# Mutating a nanobody against a Rhizobium transcriptional regulator

The starting design is a nanobody (VHH) that sits with all three of its binding loops, the CDRs, against a winged helix-turn-helix transcriptional regulator from Rhizobium.

Target sequence, possibly one domain of the protein: MKKHVCHCIALRKVSRKVTAIYDAALEPFGISVNQFSELRRIRAMQPVSLSDLAIALDLDRSTVGRNTRVLERLGYVETVETDDRRESAFSLTPAALSVLAEAAPAWDAVQARFEERFDPVVLDQLLESLETL

Starting nanobody: EVQLVESGGGVVQPGGSLRLSCAASGFTISNFTLYWYRQAAGIERELIASISAKGIAYYVDSVKGRFTISRDNSENTMYLQMNSLRAEDTGLYYCAAVSFIGFREYEYWGQGTLVTVSS

The two are predicted to dock like this:
């Protein structure tokens, strides 16, 4: 009898478990791992359009738009003017820089515990293989 | 070896002009957002201009209208044309390049070129 093991469901279960671990570590700072990740991406790319941010996050533009509006409402993201008036660009506020700095040690600790258990080179190779499917 | 190398800095009188270059080697800039940062003595490095992979530029208010950022992907080089220079523009100018591909973040920095605006 063949066991019912779906690779898709297995990966989704692992993703939810890992997400829960990171969210728990970040909970004292009032942000999720997805919010932390988006803020870090904006910090690196700012000022950045929704279109470019969506590409970098590998999410559709409407999802990123909704997520970014939440960050604006929290006081972490603001719009800025560029030479292209057809699309808004976003930058971090000082509050976002502060929360990233305060949360970074907690995020680093989870990263370190993950890498203690799994070789980062091997993990990178697996993720890269999966991304190219 | 990946490098970003700034050049074109120097001493100039107020009201003068300089053109900075940032030459990349070991990678191609075409998919990168490129940045110019400025660091005055005793102050944290500040963003002054950026240009996206699509060529869309951003400037902070203090340089808007005086500075122009541009890129030449065929020469793997970014430029900053600085006009109407002021004493407060004095500082060490750094270029940076940032891109994201898959699960990986790429962030490269130059070593800086000094601009001195003095009378």
């Amino acid at each position: 009898m063949k066991k019912h093991v779906c690779h898709c469901i297995a990966l989704r279960k692992v993703s939810r478990k890992v997400t829960a671990i990171y969210d728990a570590a970040l909970e004292p700072f009032g942000i999720s791992v997805n919010q932390f990740s988006e803020l870090r991406r904006i910090r690196a790319m700012q000022p950045v359009s929704l279109s470019d941010l969506a590409i970098a996050l590998d999410l559709d533009r409407s999802t990123v738009g909704r997520n970014t509006r939440v960050l604006e409402r929290l006081g972490y993201v603001e719009t800025v003017e560029t030479d292209d008036r057809r699309e808004s660009a976003f930058s971090l506020t000082p509050a976002a820089l502060s929360v990233l700095a305060e949360a970074a040690p907690a995020w680093d600790a989870v990263q370190a515990r993950f890498e203690e258990r799994f070789d980062p080179v091997v993990l990178d190779q697996l993720l890269e293989s999966l991304e190219t499917l | 070896e990946v490098q970003l190398v700034e050049s074109g800095g120097g001493v100039v009188q107020p009201g003068g002009s300089l053109r900075l270059s940032c030459a990349a080697s070991g990678f191609t800039i075409s998919n990168f957002t490129l940045y110019w940062y400025r660091q005055a003595a005793g102050i944290e490095r500040e963003l002054i201009a950026s240009i996206s992979a699509k060529g869309i530029a951003y400037y902070v208010d203090s340089v808007k209208g005086r500075f122009t950022i541009s890129r030449d992907n065929s020469e793997n080089t970014m430029y900053l044309q600085m006009n109407s220079l002021r004493a407060e523009d004095t500082g060490l100018y750094y270029c940076a390049a940032v891109s994201f591909i898959g699960f990986r973040e790429y962030e490269y920095w130059g070593q800086g070129t000094l601009v001195t605006v003095s009378s």

Residues are numbered sequentially along each chain, not by an antibody scheme. All structures are computed, and each outcome comes from comparing predicted interfaces, not from measurement.

In CDR1, Tyr35 hydrogen-bonds to the target's backbone at Ala44 and Met45. In CDR2, Lys54 forms a salt bridge with target Asp52, while Ile56, Ala57 and Tyr58 lie against target Pro47, Val80, Asp83 and Asp84. CDR3 spans two helices: Val98 and Phe100 gather around target Ala44, while Phe103 and Arg104 reach target Leu127, Glu128 and Glu131. This design is the first baseline, and a candidate replaces the baseline only by ranking higher.

1. Ser52 to Arg in CDR2, with Val98 to Trp in CDR3, ranks lower than the baseline. Ser52 only grazes target Asp52, and Val98 rests on target Ala44. Both replacements are much larger and may crowd the interface, but the candidate has no reliable pose in which to check this.

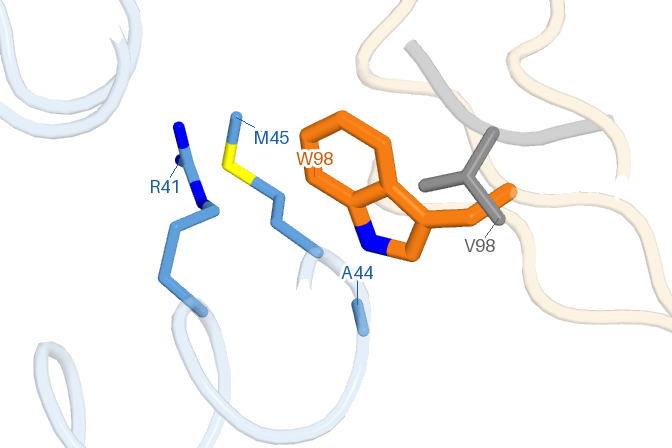
Val98 to Trp near target Arg41, Ala44 and Met45, with the old side chain in gray, the new one in orange and target residues in blue. Each close-up shows one of several predicted models, with close polar atoms joined by dashes; the text follows the consensus of the predictions, so the two can differ.

2. Phe103 to Trp and Arg104 to Gly, neighbors in CDR3, weaken predicted binding. In the baseline, Phe103 lies on target Leu127 and Glu131, and Arg104 pairs with target Glu128. The candidate's placement is uncertain, but glycine cannot make that salt bridge and may also loosen the loop.

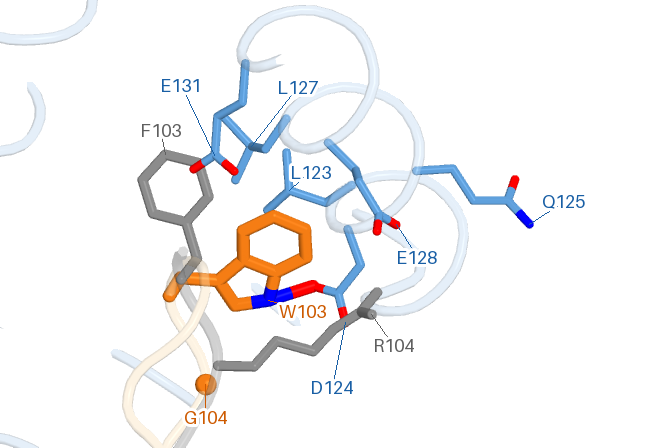
Phe103 to Trp and Arg104 to Gly beside target Asp124, Leu127, Glu128 and Glu131.

3. With Ile56 to Ser and Phe100 to Thr, the candidate ranks lower. Ile56 touches target Asp84, and Phe100 covers target Arg41, Ala44, Met45 and Ala56. Two small polar side chains would plausibly bury less surface, although their contacts cannot be assigned with confidence.

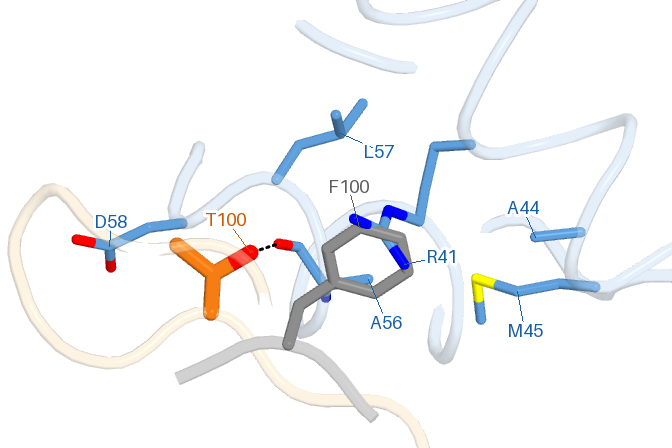
Phe100 to Thr among target Arg41, Ala44, Met45 and Ala56.

4. Tyr58 to Trp and Phe100 to Trp give weaker predicted binding. The original rings are already engaged, Tyr58 with target Pro47 and Val80, and Phe100 with the patch around target Ala44. No dependable pose emerges, so a poor fit of either larger ring remains a conjecture.

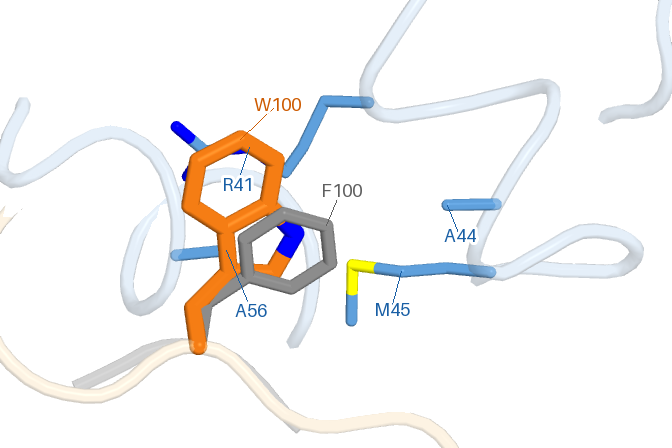
Phe100 to Trp, laid onto the baseline pose, with target Arg41, Ala44, Met45 and Ala56.

5. Ser52 to Asn together with Phe103 to Trp ranks far higher. Where serine hardly reached the target, Asn52 hydrogen-bonds to the backbone of target Met45 and Pro47 and lies against Gln46 and Pro47. An amide suits such exposed backbone because it can both donate and accept hydrogen bonds. Trp103 keeps the contacts with target Leu127 and Glu131. The pose also shifts: binder Thr33 gains a bond to the backbone of target Ala44, and binder Tyr35 trades its backbone bonds for one to target Arg43. The gain cannot be divided between the mutations, and both enter the new baseline.

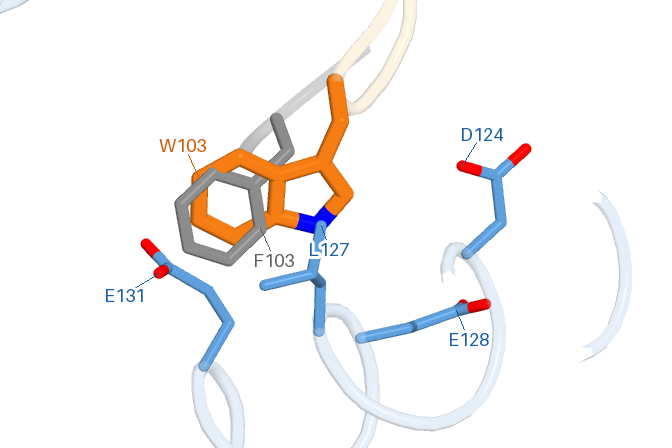
Phe103 to Trp against target Asp124, Leu127, Glu128 and Glu131.

6. Val98 to Thr and Glu105 to Asp, both in CDR3, make predicted binding much weaker. In the baseline, Val98 touches target Ala44, and Glu105 forms salt bridges with target Arg40 and Arg43. Threonine puts a hydroxyl at a nonpolar contact, and aspartate shortens the acid's reach. Either could matter, but the candidate cannot be placed reliably.

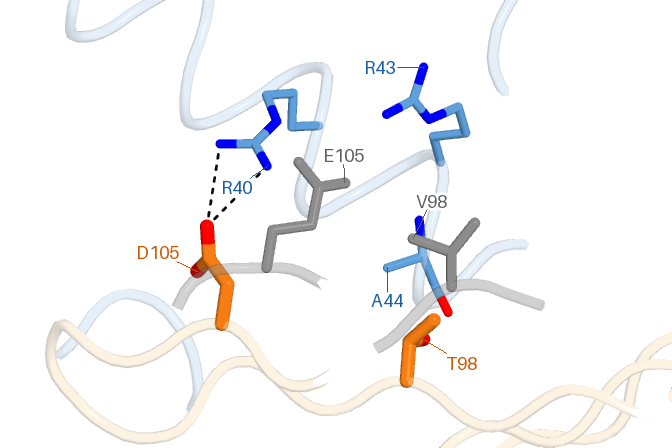
Val98 to Thr and Glu105 to Asp near target Arg40, Arg43 and Ala44.

7. The candidate carrying Asn52 to His and Lys54 to Asn ranks far lower. It gives up both the amide that bonds to the target's backbone and the charge that pairs with target Asp52. Its pose is unresolved, perhaps because two CDR2 anchors change at once.

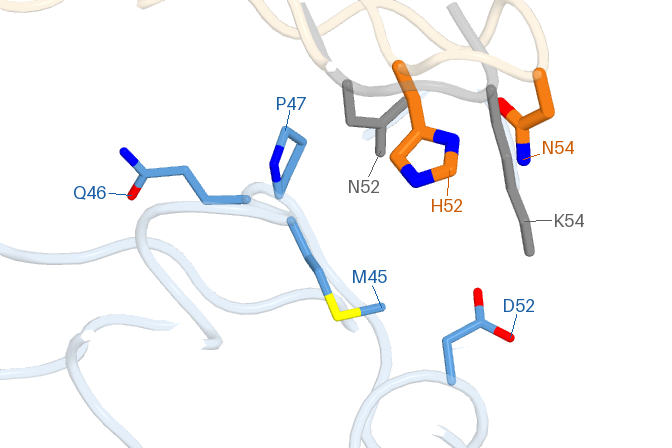
Asn52 to His and Lys54 to Asn beside target Met45, Gln46, Pro47 and Asp52.

8. After Tyr35 to Leu and Lys54 to Arg, predicted binding is much weaker. Arg54 preserves the salt bridge to target Asp52. Leu35, however, has no hydroxyl for the backbone of target Arg43 and only brushes that residue and Gln46, and binder Asn52 loses its bond to target Met45. The contacts point to the missing tyrosine, although arginine may share the blame.

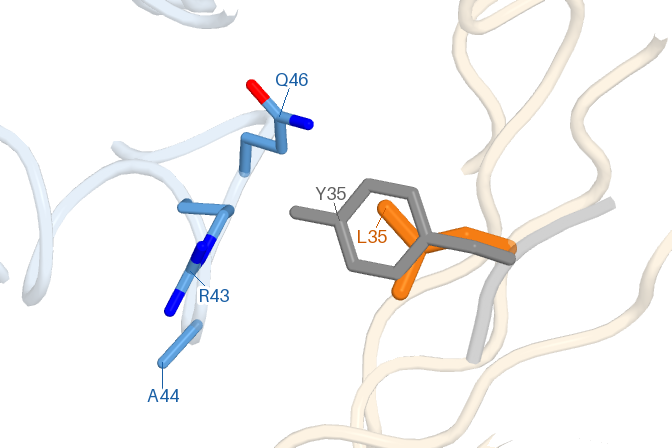
Tyr35 to Leu facing target Arg43, Ala44 and Gln46.

9. Thr33 to Ser in CDR1, again with Lys54 to Arg, ranks far lower. The bridge to target Asp52 survives, but Ser33 keeps neither threonine's hydrogen bond nor its packing at target Ala44. The pose shifts, breaking bonds from binder Tyr35 and Asn52 to target Arg43 and Met45, respectively, and new contacts elsewhere do not compensate. Threonine's methyl group may orient its hydroxyl, though a cost from Arg54 cannot be excluded.

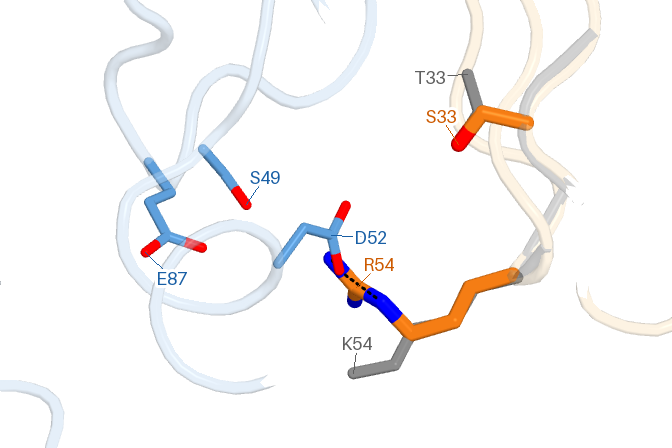
Lys54 to Arg and Thr33 to Ser, with the old binder laid onto the new pose and target Ser49, Asp52 and Glu87 drawn.

10. Ile56 to Arg and Phe100 to Trp leave the ranking essentially unchanged. Arg56 still touches target Pro47 and adds a salt bridge to target Glu87. Trp100 retains contact with target Arg40 and Arg41 but leaves Ala44, and binder Glu105 loses its bridge to target Arg43. Gains and losses may cancel, and neither mutation is kept.

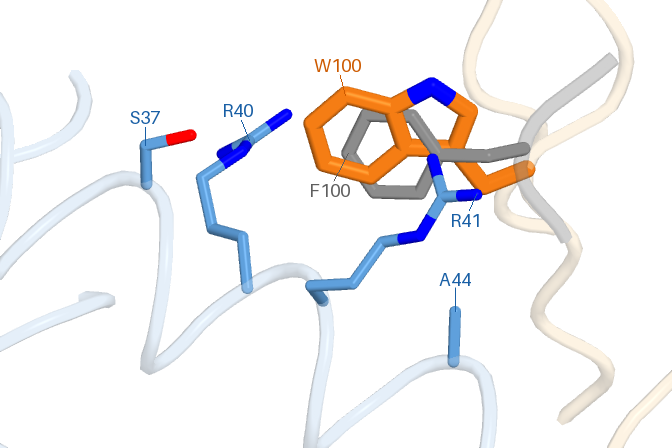
Phe100 to Trp near target Ser37, Arg40, Arg41 and Ala44.

11. Glu105 to Trp, on its own, greatly weakens predicted binding. The ring lies on target Arg40 and Ala44, but the salt bridges to target Arg40 and Arg43 disappear. Packing is also lost between binder Thr33 and target Ala44, and between the binder's framework Leu47 and target Leu97. These arginines appear to need an opposite charge more than a broad surface.

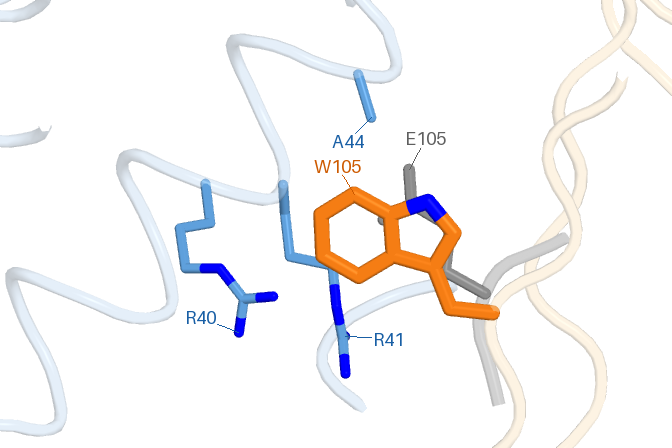
Glu105 to Trp with target Arg40, Arg41 and Ala44, the old binder laid onto the new pose.

12. Ser50 to Val in CDR2, combined with Phe100 to Tyr, ranks higher. Val50 sits against target Gln46, which serine scarcely reached, and binder Tyr35 gains a hydrogen bond to the same glutamine. Tyr100 keeps only target Arg41 of phenylalanine's partners, and binder Asn52 loses its bond to target Met45. The benefit may therefore arise around the glutamine, but neither mutation is tested alone. Both are carried forward.

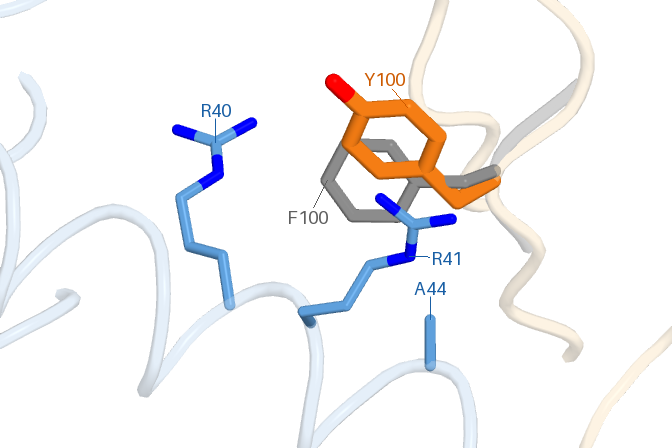
Phe100 to Tyr beside target Arg40, Arg41 and Ala44.

13. With Asn52 to Leu alone, predicted binding is far weaker. Asn52 touches target Pro47 and bonds to its backbone. Leucine has a similar shape but no polar group, which suggests that the hydrogen bond matters, although there is no trustworthy pose for the candidate.

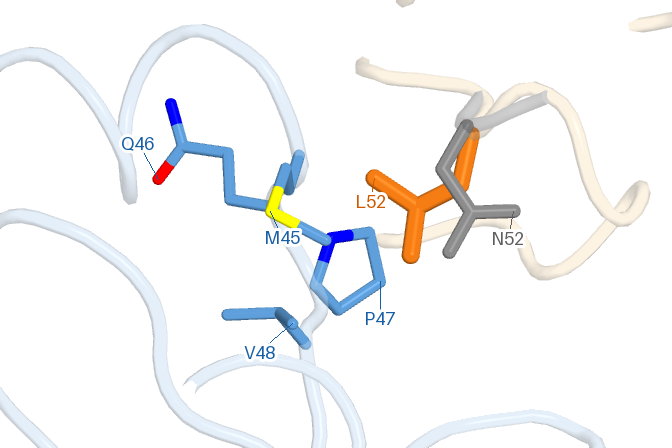
Asn52 to Leu, laid onto the baseline pose, along target Met45, Gln46, Pro47 and Val48.

14. Val50 to Tyr ranks about level with the baseline. Tyrosine keeps the contact with target Gln46, extends to Pro47 and hydrogen-bonds to target Ser91. Meanwhile, binder Tyr35 and Tyr58 lose their packing on target Gln46 and Pro47, respectively. The new ring seems mostly to take over its neighbors' surface, and Val50 stays.

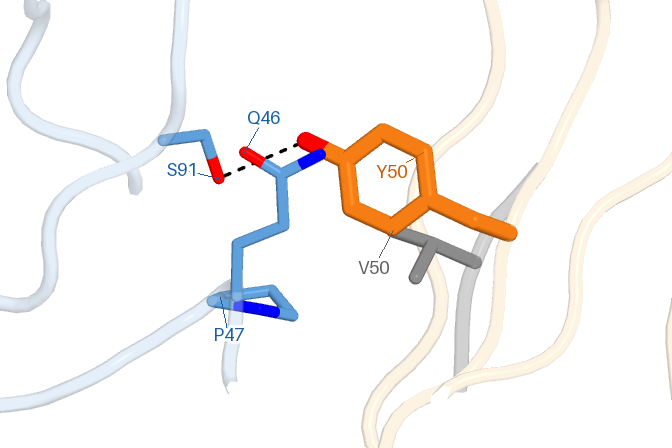
Val50 to Tyr with target Gln46, Pro47 and Ser91.

15. Tyr100 to Ile strengthens predicted binding. Isoleucine holds the contact with target Arg41 and adds one with target Ala44. A compact, branched side chain probably fits this helical surface better than a long ring with a polar tip. Ile100 joins the baseline.

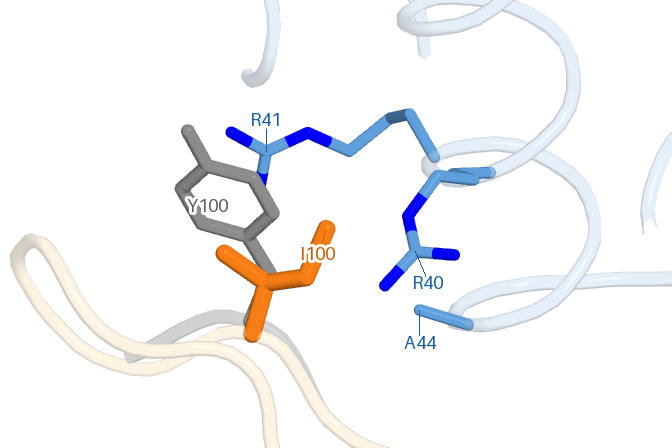
Tyr100 to Ile against target Arg40, Arg41 and Ala44.

16. Trp103 to Tyr and Arg104 to Asp make little difference to predicted binding. Like tryptophan, Tyr103 lies on target Asp124 and Leu127, and it replaces packing on target Glu131 with a hydrogen bond. Asp104 loses arginine's salt bridge to target Asp124 and finds no lasting partner. The new bond may offset that loss, or the bridge may contribute little. The baseline stands.

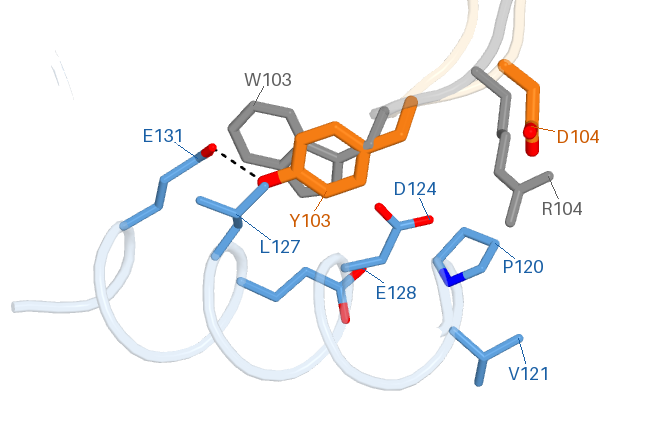
Trp103 to Tyr and Arg104 to Asp near target Asp124, Leu127, Glu128 and Glu131.

17. Ile100 to Trp with Arg104 to Glu ranks lower. Trp100 touches target Arg40 and Arg41 but gives up Ala44, and Glu104 forfeits the bridge to target Asp124. Binder Val50 gains contact with target Gln46, evidently without making up the difference. Either mutation could be responsible, and neither is kept.

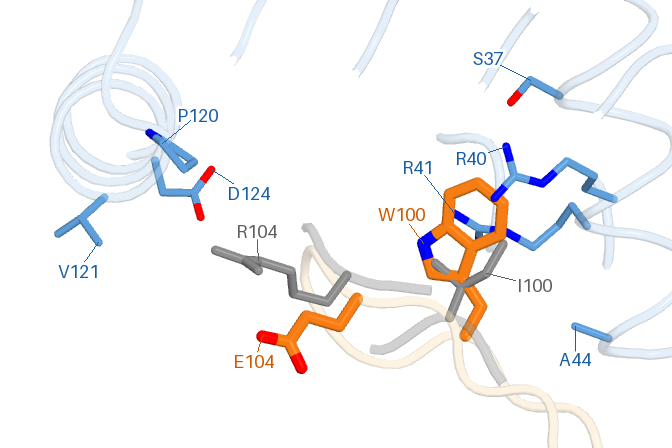
Ile100 to Trp and Arg104 to Glu with target Arg40, Arg41, Ala44 and Asp124.

The best design is candidate 15, which ranks far higher than the start and has a confidently predicted interface. It carries Ser50 to Val, Ser52 to Asn, Phe100 to Ile and Phe103 to Trp.

Final nanobody: EVQLVESGGGVVQPGGSLRLSCAASGFTISNFTLYWYRQAAGIERELIAVINAKGIAYYVDSVKGRFTISRDNSENTMYLQMNSLRAEDTGLYYCAAVSIIGWREYEYWGQGTLVTVSS

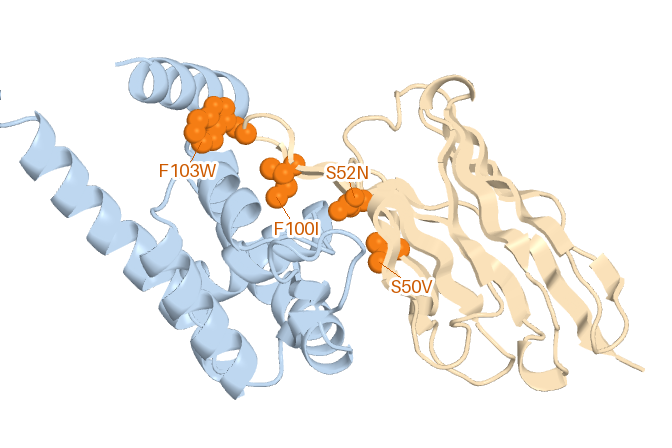
The final complex, with the target in pale blue, the binder in pale orange and the side chains that differ from the start as orange spheres.

The predictions favor a binder that hydrogen-bonds to the target's backbone where a helix ends and a loop begins. Binder Thr33, Tyr35 and Asn52 do this at target Ala44, Arg43 and Pro47, respectively. Nonpolar contacts surround these bonds: binder Val98 and Ile100 meet target Ala44, Ile56 and Tyr58 cover target Pro47, and framework Leu47 touches target Leu97. Binder position 100 prefers isoleucine to tyrosine, position 50 accepts valine or tyrosine, and position 103 is well served by an aromatic ring against target Leu127.

They also favor complementary charges, with binder Lys54 facing target Asp52, and binder Glu105 and Glu107 facing target Arg40 and Arg43. The evidence for binder Arg104 opposite target Asp124 is less firm. The clearest changes to avoid are a nonpolar replacement for Asn52 and a bulky, uncharged one for Glu105. Paired mutations also argue, less directly, against shrinking Thr33 or Tyr35 and against replacing Lys54 or Val98.